Scientist: The target is a DUF1508 domain-containing protein from Bacteroidota: MKKPTYTIIEHEDGFNLRLLNENDELILGSTNYTTFKECEKFLATLKVHMCFQTNFCRTKNAKGKFGFEIRTCWDDLIAISNQYETRNEREEAMLEAFDSNKKAVFIYGKHPIQKPISLMHCA

The starting minibinder is: NDEEEEDEDELEEIIEEIREKQAMEALDNLIKNGLVTKDILEEFLKEIEKHPGSPYDKLEKKVKKELKKL

In silico complex, binder last:
């Protein structure tokens, strides 16, 4: 079991931050940035915004799946969580995100190793 | 309903105290894990200043103390 981690993932249209839990499962991903340097600098901004519980906004998509978003106090979207099958799984993920953010270290180029948290997935 | 209005005010105060406590805890953990930088502390101050009427006085004092260490 490892520490939670922030990492930067390169895409065809930029870079984004990813927060992974202790099991290297994806908790959330930031919006995209054009350059690695911008994305790396954004880590401080994301960590600070996630220290304020009012920035965690619950969501439910058209398919009935549960998630959350990180938004600034001006309602700017800065990160989107994974999607969960139940409300309880979403609530657990929000607590995990808040706790993981406080302890997460940065590791360059680390990829998630499985789907979203599946604790209650098969139940 | 008169009771709803009074309950709402008390809940808001409690919620604001909890929010500051959670932010303080989050900052403490960043410090404990060696993850605090000048950029992070300055970002905290900017967020605090953008919440008028918010009870973040303790957080602000702590952030300023940490800035002096850097």

All structures here are modeled, so every effect on binding is a prediction, not a measurement.

What does Q22I+N29D+D39F do to the binder?

Colleague: In its second helix, Gln22 rests on target Phe98 and Asn29 grazes target Lys102, while Asp39 in the third makes no lasting contact. The combination is predicted to be neutral, so we keep the starting design. Ile22 adds target Gln53 and a few contacts form elsewhere, but Asp29 still only grazes Lys102 and Phe39 finds no partner.

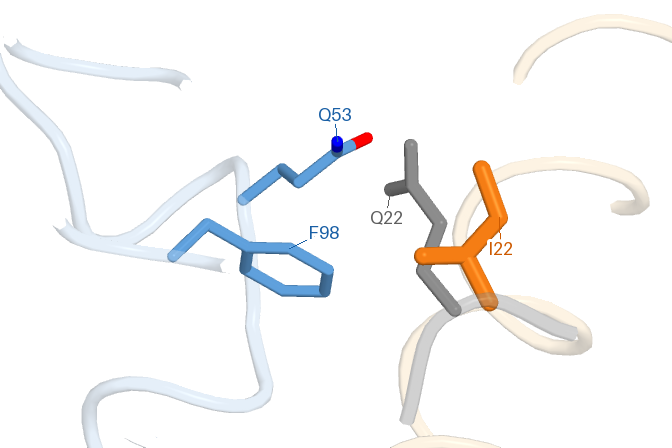
Q22I beside target Gln53 and Phe98, with the old side chain gray, the new one orange and target residues blue. The close-ups each come from a single predicted structure, whose polar contacts are dashed; the text goes by what most predictions agree on, which may be fewer bonds.

Scientist: And L11F+A26V?

Colleague: Leu11 in the first helix has no regular partner, and Ala26 in the second meets target Cys51 and Lys102. The pair is predicted to be beneficial and gives us a new working design. The binder shifts, setting Val26 against target Lys47 and Cys51 and Arg19 against target Phe98. Valine may fill the space better, though the shift could also involve Phe11, which stays unengaged.

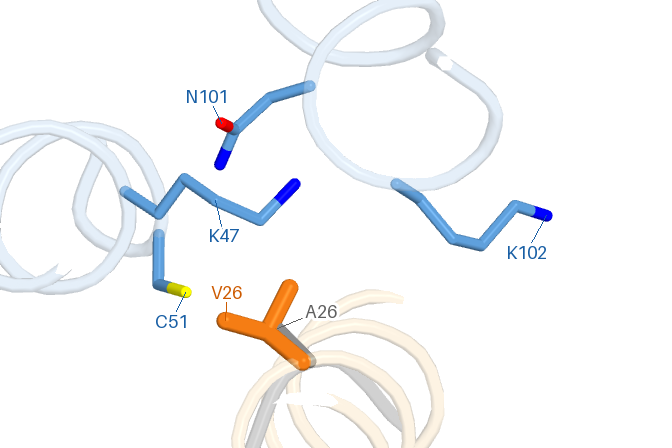
A26V near target Lys47, Cys51, Asn101 and Lys102, with the old binder laid onto the new pose.

Scientist: What about F44H+K50L?

Colleague: Both are in the third helix, where Phe44 lies against target Val48 and Phe52, and Lys50 brushes target Cys73. This scores far below the working design and is dropped. The binder cannot be placed reliably, so new contacts are unknown. Polar histidine may suit that hydrophobic patch poorly, but Leu50 could also be responsible.

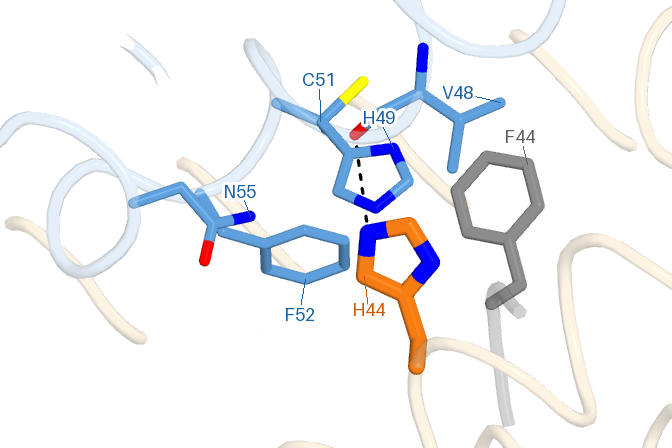
F44H with target Val48, His49, Cys51, Phe52 and Asn55.

Scientist: How does A23M+F44Y+K50S fare?

Colleague: It changes those same positions plus Ala23, which sits against target Cys51. It is predicted to be severely damaging, again with no trustworthy pose, and we discard it. Methionine might crowd Cys51, or tyrosine might bury a hydroxyl without a partner, but the swaps can't be separated.

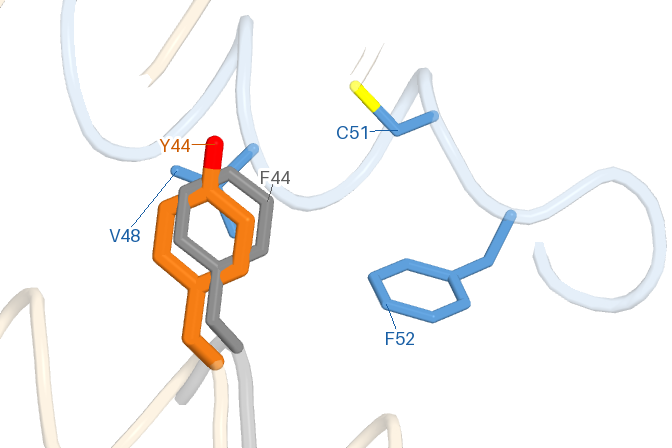
F44Y with target Val48, Cys51 and Phe52.

Scientist: And Q22I+A23Y+K50V?

Colleague: Gln22 now touches target Phe98 and Lys102, while Ala23 and Lys50 are as before. The result is far inferior by the score, with an uncertain pose, and is set aside. Ile22 appeared earlier in a neutral design, so I suspect bulk at 23 or the loss of Lys50, a loss shared with the previous two designs.

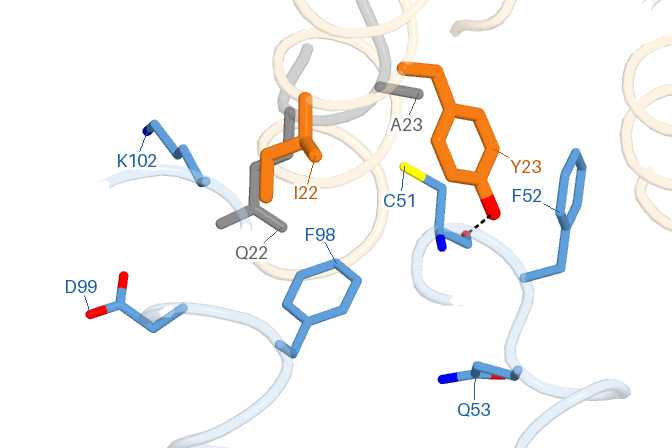
Q22I and A23Y with target Cys51, Phe52, Gln53, Phe98, Asp99 and Lys102.

Scientist: What happens with E43Y+H51Q?

Colleague: Glu43 in the third helix leans on target His49, and His51 in the following loop on target Phe52. The pair is predicted to be deleterious and isn't kept. Without a reliable pose I can only guess that tyrosine is too bulky or that Phe52 favors histidine's ring.

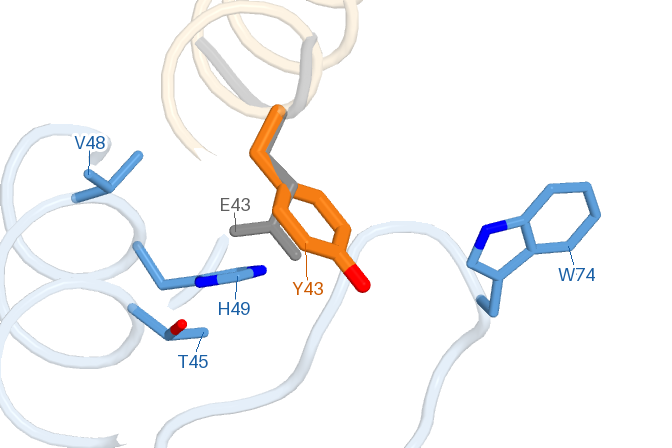
E43Y with target Thr45, Val48, His49 and Trp74.

Scientist: And E43K+E47V?

Colleague: Besides Glu43, this replaces Glu47, which touches target His49, Phe52 and Cys73 and hydrogen-bonds to target Asn55 and the Cys73 backbone. It scores below the working design, which stays. Lys43 moves to target Thr45, and Val47 retains Phe52 and Cys73. Valine's side chain cannot make those hydrogen bonds, a likely cost, though lysine may contribute.

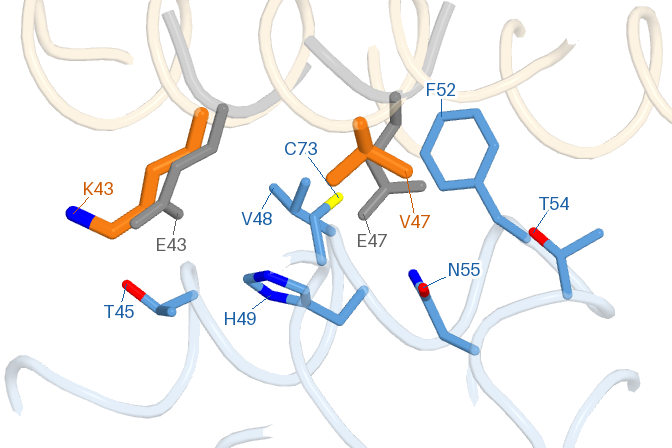
E47V and E43K with target Thr45, Val48, His49, Phe52, Thr54, Asn55 and Cys73.

Scientist: What about E43Q alone?

Colleague: Again we start from Glu43 against target His49. This swap is predicted to stabilize the complex and joins the working design. Gln43 lightly touches target Thr45, Val48 and His49, and binder Lys50 gains a hydrogen bond to target Asn55. The site seems to favor an uncharged polar group of about glutamate's size.

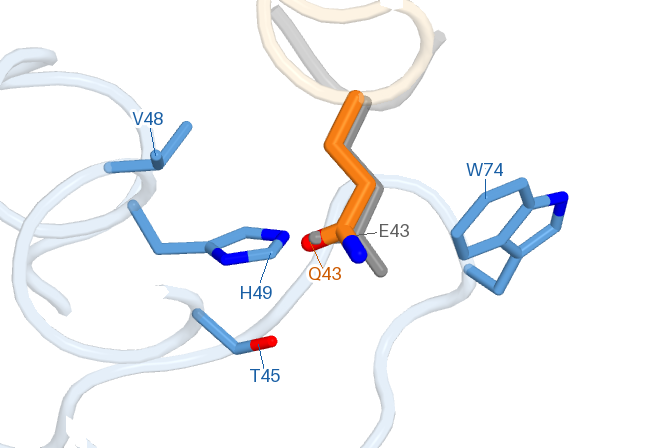
E43Q with target Thr45, Val48, His49 and Trp74.

Scientist: How does D9S+Q22M+K46R compare?

Colleague: Asp9 in the first helix has no partner, Gln22 meets target Phe98 and Lys102, and Lys46 in the third helix meets target Cys73 and Trp74. The design is far superior by the score, so all three carry forward. Met22 spans Phe98, Asp99 and Lys102, Arg46 rests on Trp74, and Ser9 grazes target Arg58. Binder Glu8 also reaches Arg58, and Phe11 now settles on target Gln53 and Phe56. Flexible, nonpolar methionine plausibly suits Phe98, and the first helix widens the interface, but no single swap can take the credit.

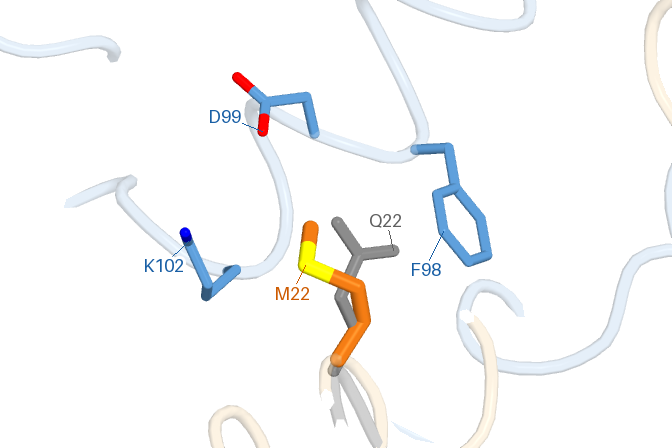
Q22M with target Phe98, Asp99 and Lys102.

Scientist: And L35K+D57P+E60H?

Colleague: Leu35, in a loop, skims target Ala44, while Asp57 and Glu60 in the fourth helix make no lasting contact. The set is predicted to destabilize the complex greatly and is left out. The swapped positions touch what they did before, yet Glu8 loses target Arg58 and Phe11 loses target Gln53 and Phe56. Proline or the altered charges might disturb the binder's fold, but local contacts don't explain it.

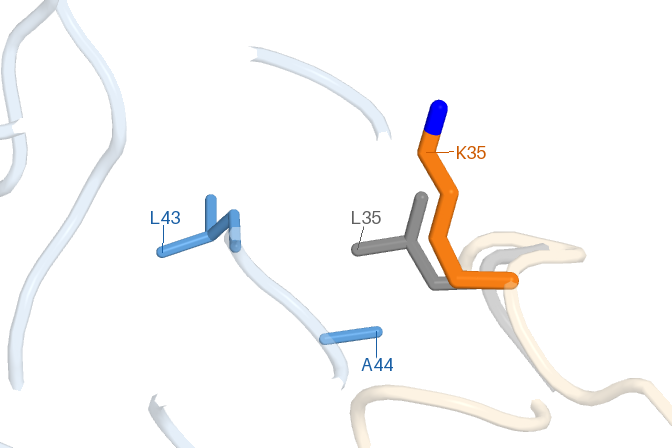
L35K with target Leu43 and Ala44.

Scientist: What does Q43L+I48D do?

Colleague: Gln43 now hydrogen-bonds to target Thr45, and Ile48, also in the third helix, lies against target Phe52. The pair is predicted to be strongly deleterious, so we keep neither. Leu43 contacts target Thr45, Val48 and His49 without the hydrogen bond, Asp48 puts a charge against Phe52, and Glu8 and Phe11 lose the same contacts again. Either swap could upset the fit, since a carboxylate is costly to bury against a nonpolar ring.

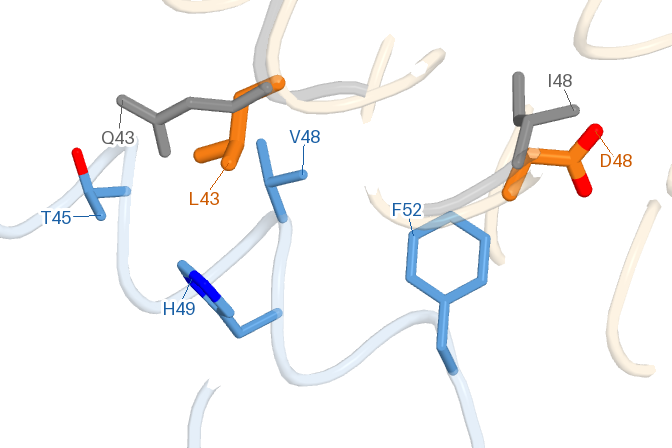
Q43L and I48D with target Thr45, Val48, His49 and Phe52.

Scientist: And D7E+I18V?

Colleague: Both are in loops, where Asp7 forms a salt bridge with target Arg87 and Ile18 touches target Phe98. The swaps are predicted to be tolerated, without a gain, and aren't adopted. Glu7 only brushes target Arg58, Val18 only brushes Phe98, and binder His51 leaves target Thr54. Those contacts apparently have some slack.

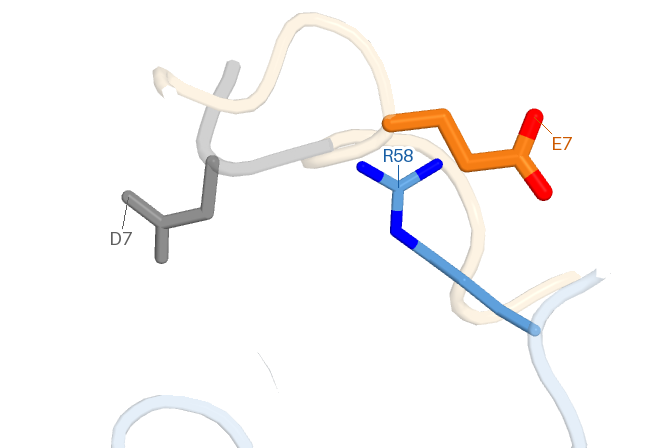
D7E near target Arg58, with the old binder laid onto the new pose.

Scientist: What about L35K+K50R?

Colleague: Leu35 skims target Ala44, and Lys50 now sits against target Cys73. The pair is predicted to be advantageous and enters the working design. Lys35 lightly touches target Glu40 and Ala44, Arg50 keeps Cys73, and binder Ile40 gains target Val48. Lysine may be attracted to Glu40, while arginine preserves a long, positive side chain at 50. Either could help, and the earlier loss with Lys35 now looks more likely to involve Pro57 or His60.

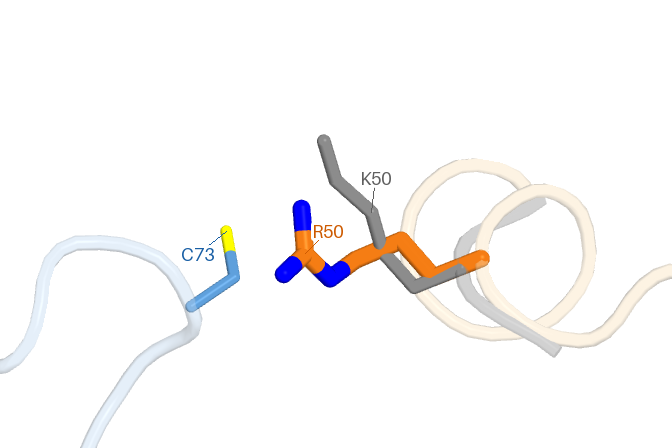
K50R with target Cys73.

Scientist: And I15M?

Colleague: Ile15 in the first helix lies against target Gln53 and Phe98. The swap scores below the working design, so isoleucine stays. Met15 keeps both partners, but binder Arg19 loses its hydrogen bond and packing with Gln53. The stiffer, branched isoleucine may hold this region in better order.

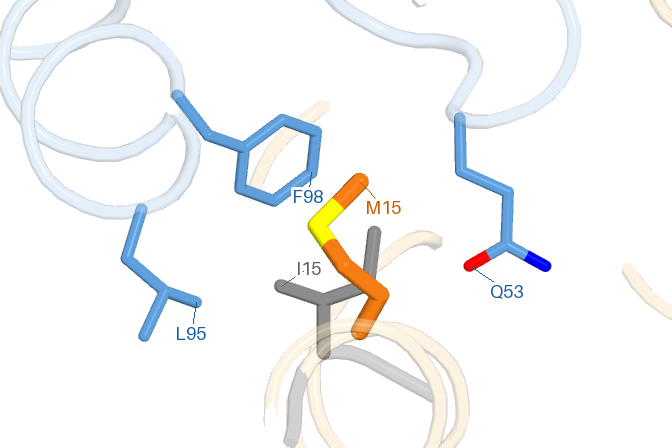
I15M with target Gln53, Leu95 and Phe98.

Scientist: What does E6G change?

Colleague: Glu6, in the N-terminal loop, has no regular partner. The swap is predicted to be neutral and isn't retained. Gly6 has none either, so this side chain probably matters little.

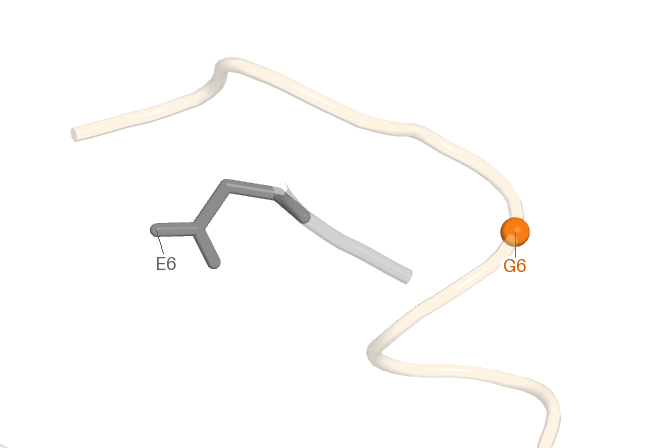
E6G with the old binder laid onto the new pose and no target residue close enough to draw.

Scientist: And E4Y?

Colleague: Glu4, in the same loop, grazes target Arg87. This scores level with the working design, which stands. Tyr4 finds no partner. Binder Ser9 gains hydrogen bonds to target Arg58 and Glu91, perhaps offset by binder Asp2 approaching the like-charged target Glu69.

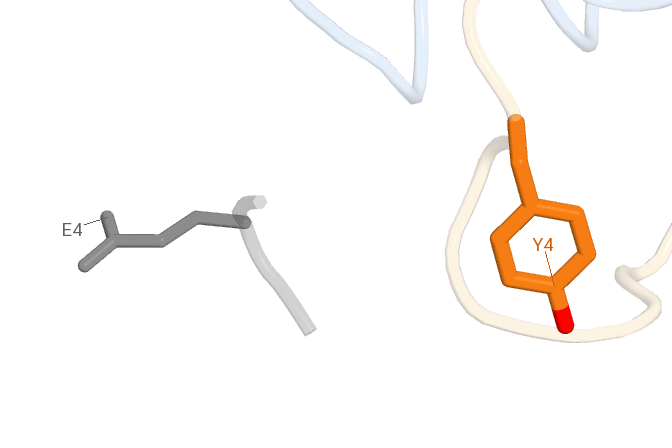
E4Y with the old binder laid onto the new pose and no target residue near enough to show.

Scientist: Which design is best overall?

Colleague: The one carrying D9S+L11F+Q22M+A26V+L35K+E43Q+K46R+K50R. It scores far above the start, and its interface is modeled with confidence.

Its sequence is: NDEEEEDESEFEEIIEEIREKMAMEVLDNLIKNGKVTKDILEQFLREIERHPGSPYDKLEKKVKKELKKL

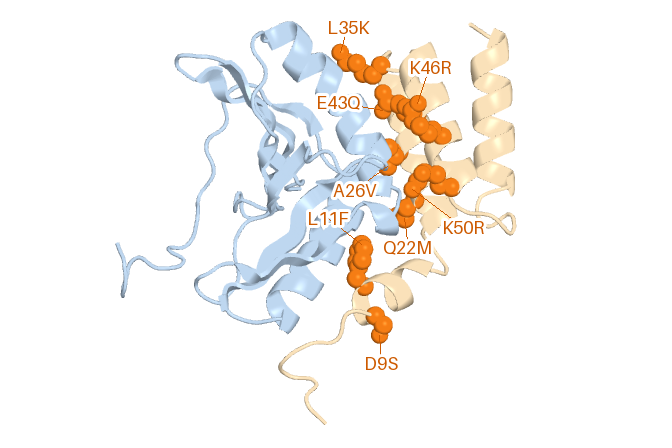
The final complex, with the target pale blue, the binder pale orange and side chains that differ from the start as orange spheres.

Scientist: So what does this target want from a binder?

Colleague: The predictions favor nonpolar cover over two patches. Around target Phe98, that means aromatic Phe11, branched Ile15 and flexible Met22. Along target Val48, Cys51 and Phe52, it means Ile40, Phe44 and Ile48, with small Ala23 and Val26 beside Cys51.

They also favor polar partners around these patches: uncharged Gln43 for target Thr45, Glu47 for Asn55, Arg19 for Gln53, and His51 for Phe52 and Thr54. Long, positive side chains at 46 and 50 lie against target Trp74 and Cys73, while binder Glu12 and Glu25 pair with target Arg58 and Lys102.

They argue against methionine at 15 and, less certainly because the swaps came in groups, against bulk at 23, polar groups at 44 or 48, losing the hydrogen bonding at 43 or 47, uncharged residues at 50, and Pro57 with His60. The swaps tried in the N-terminal loop make little predicted difference.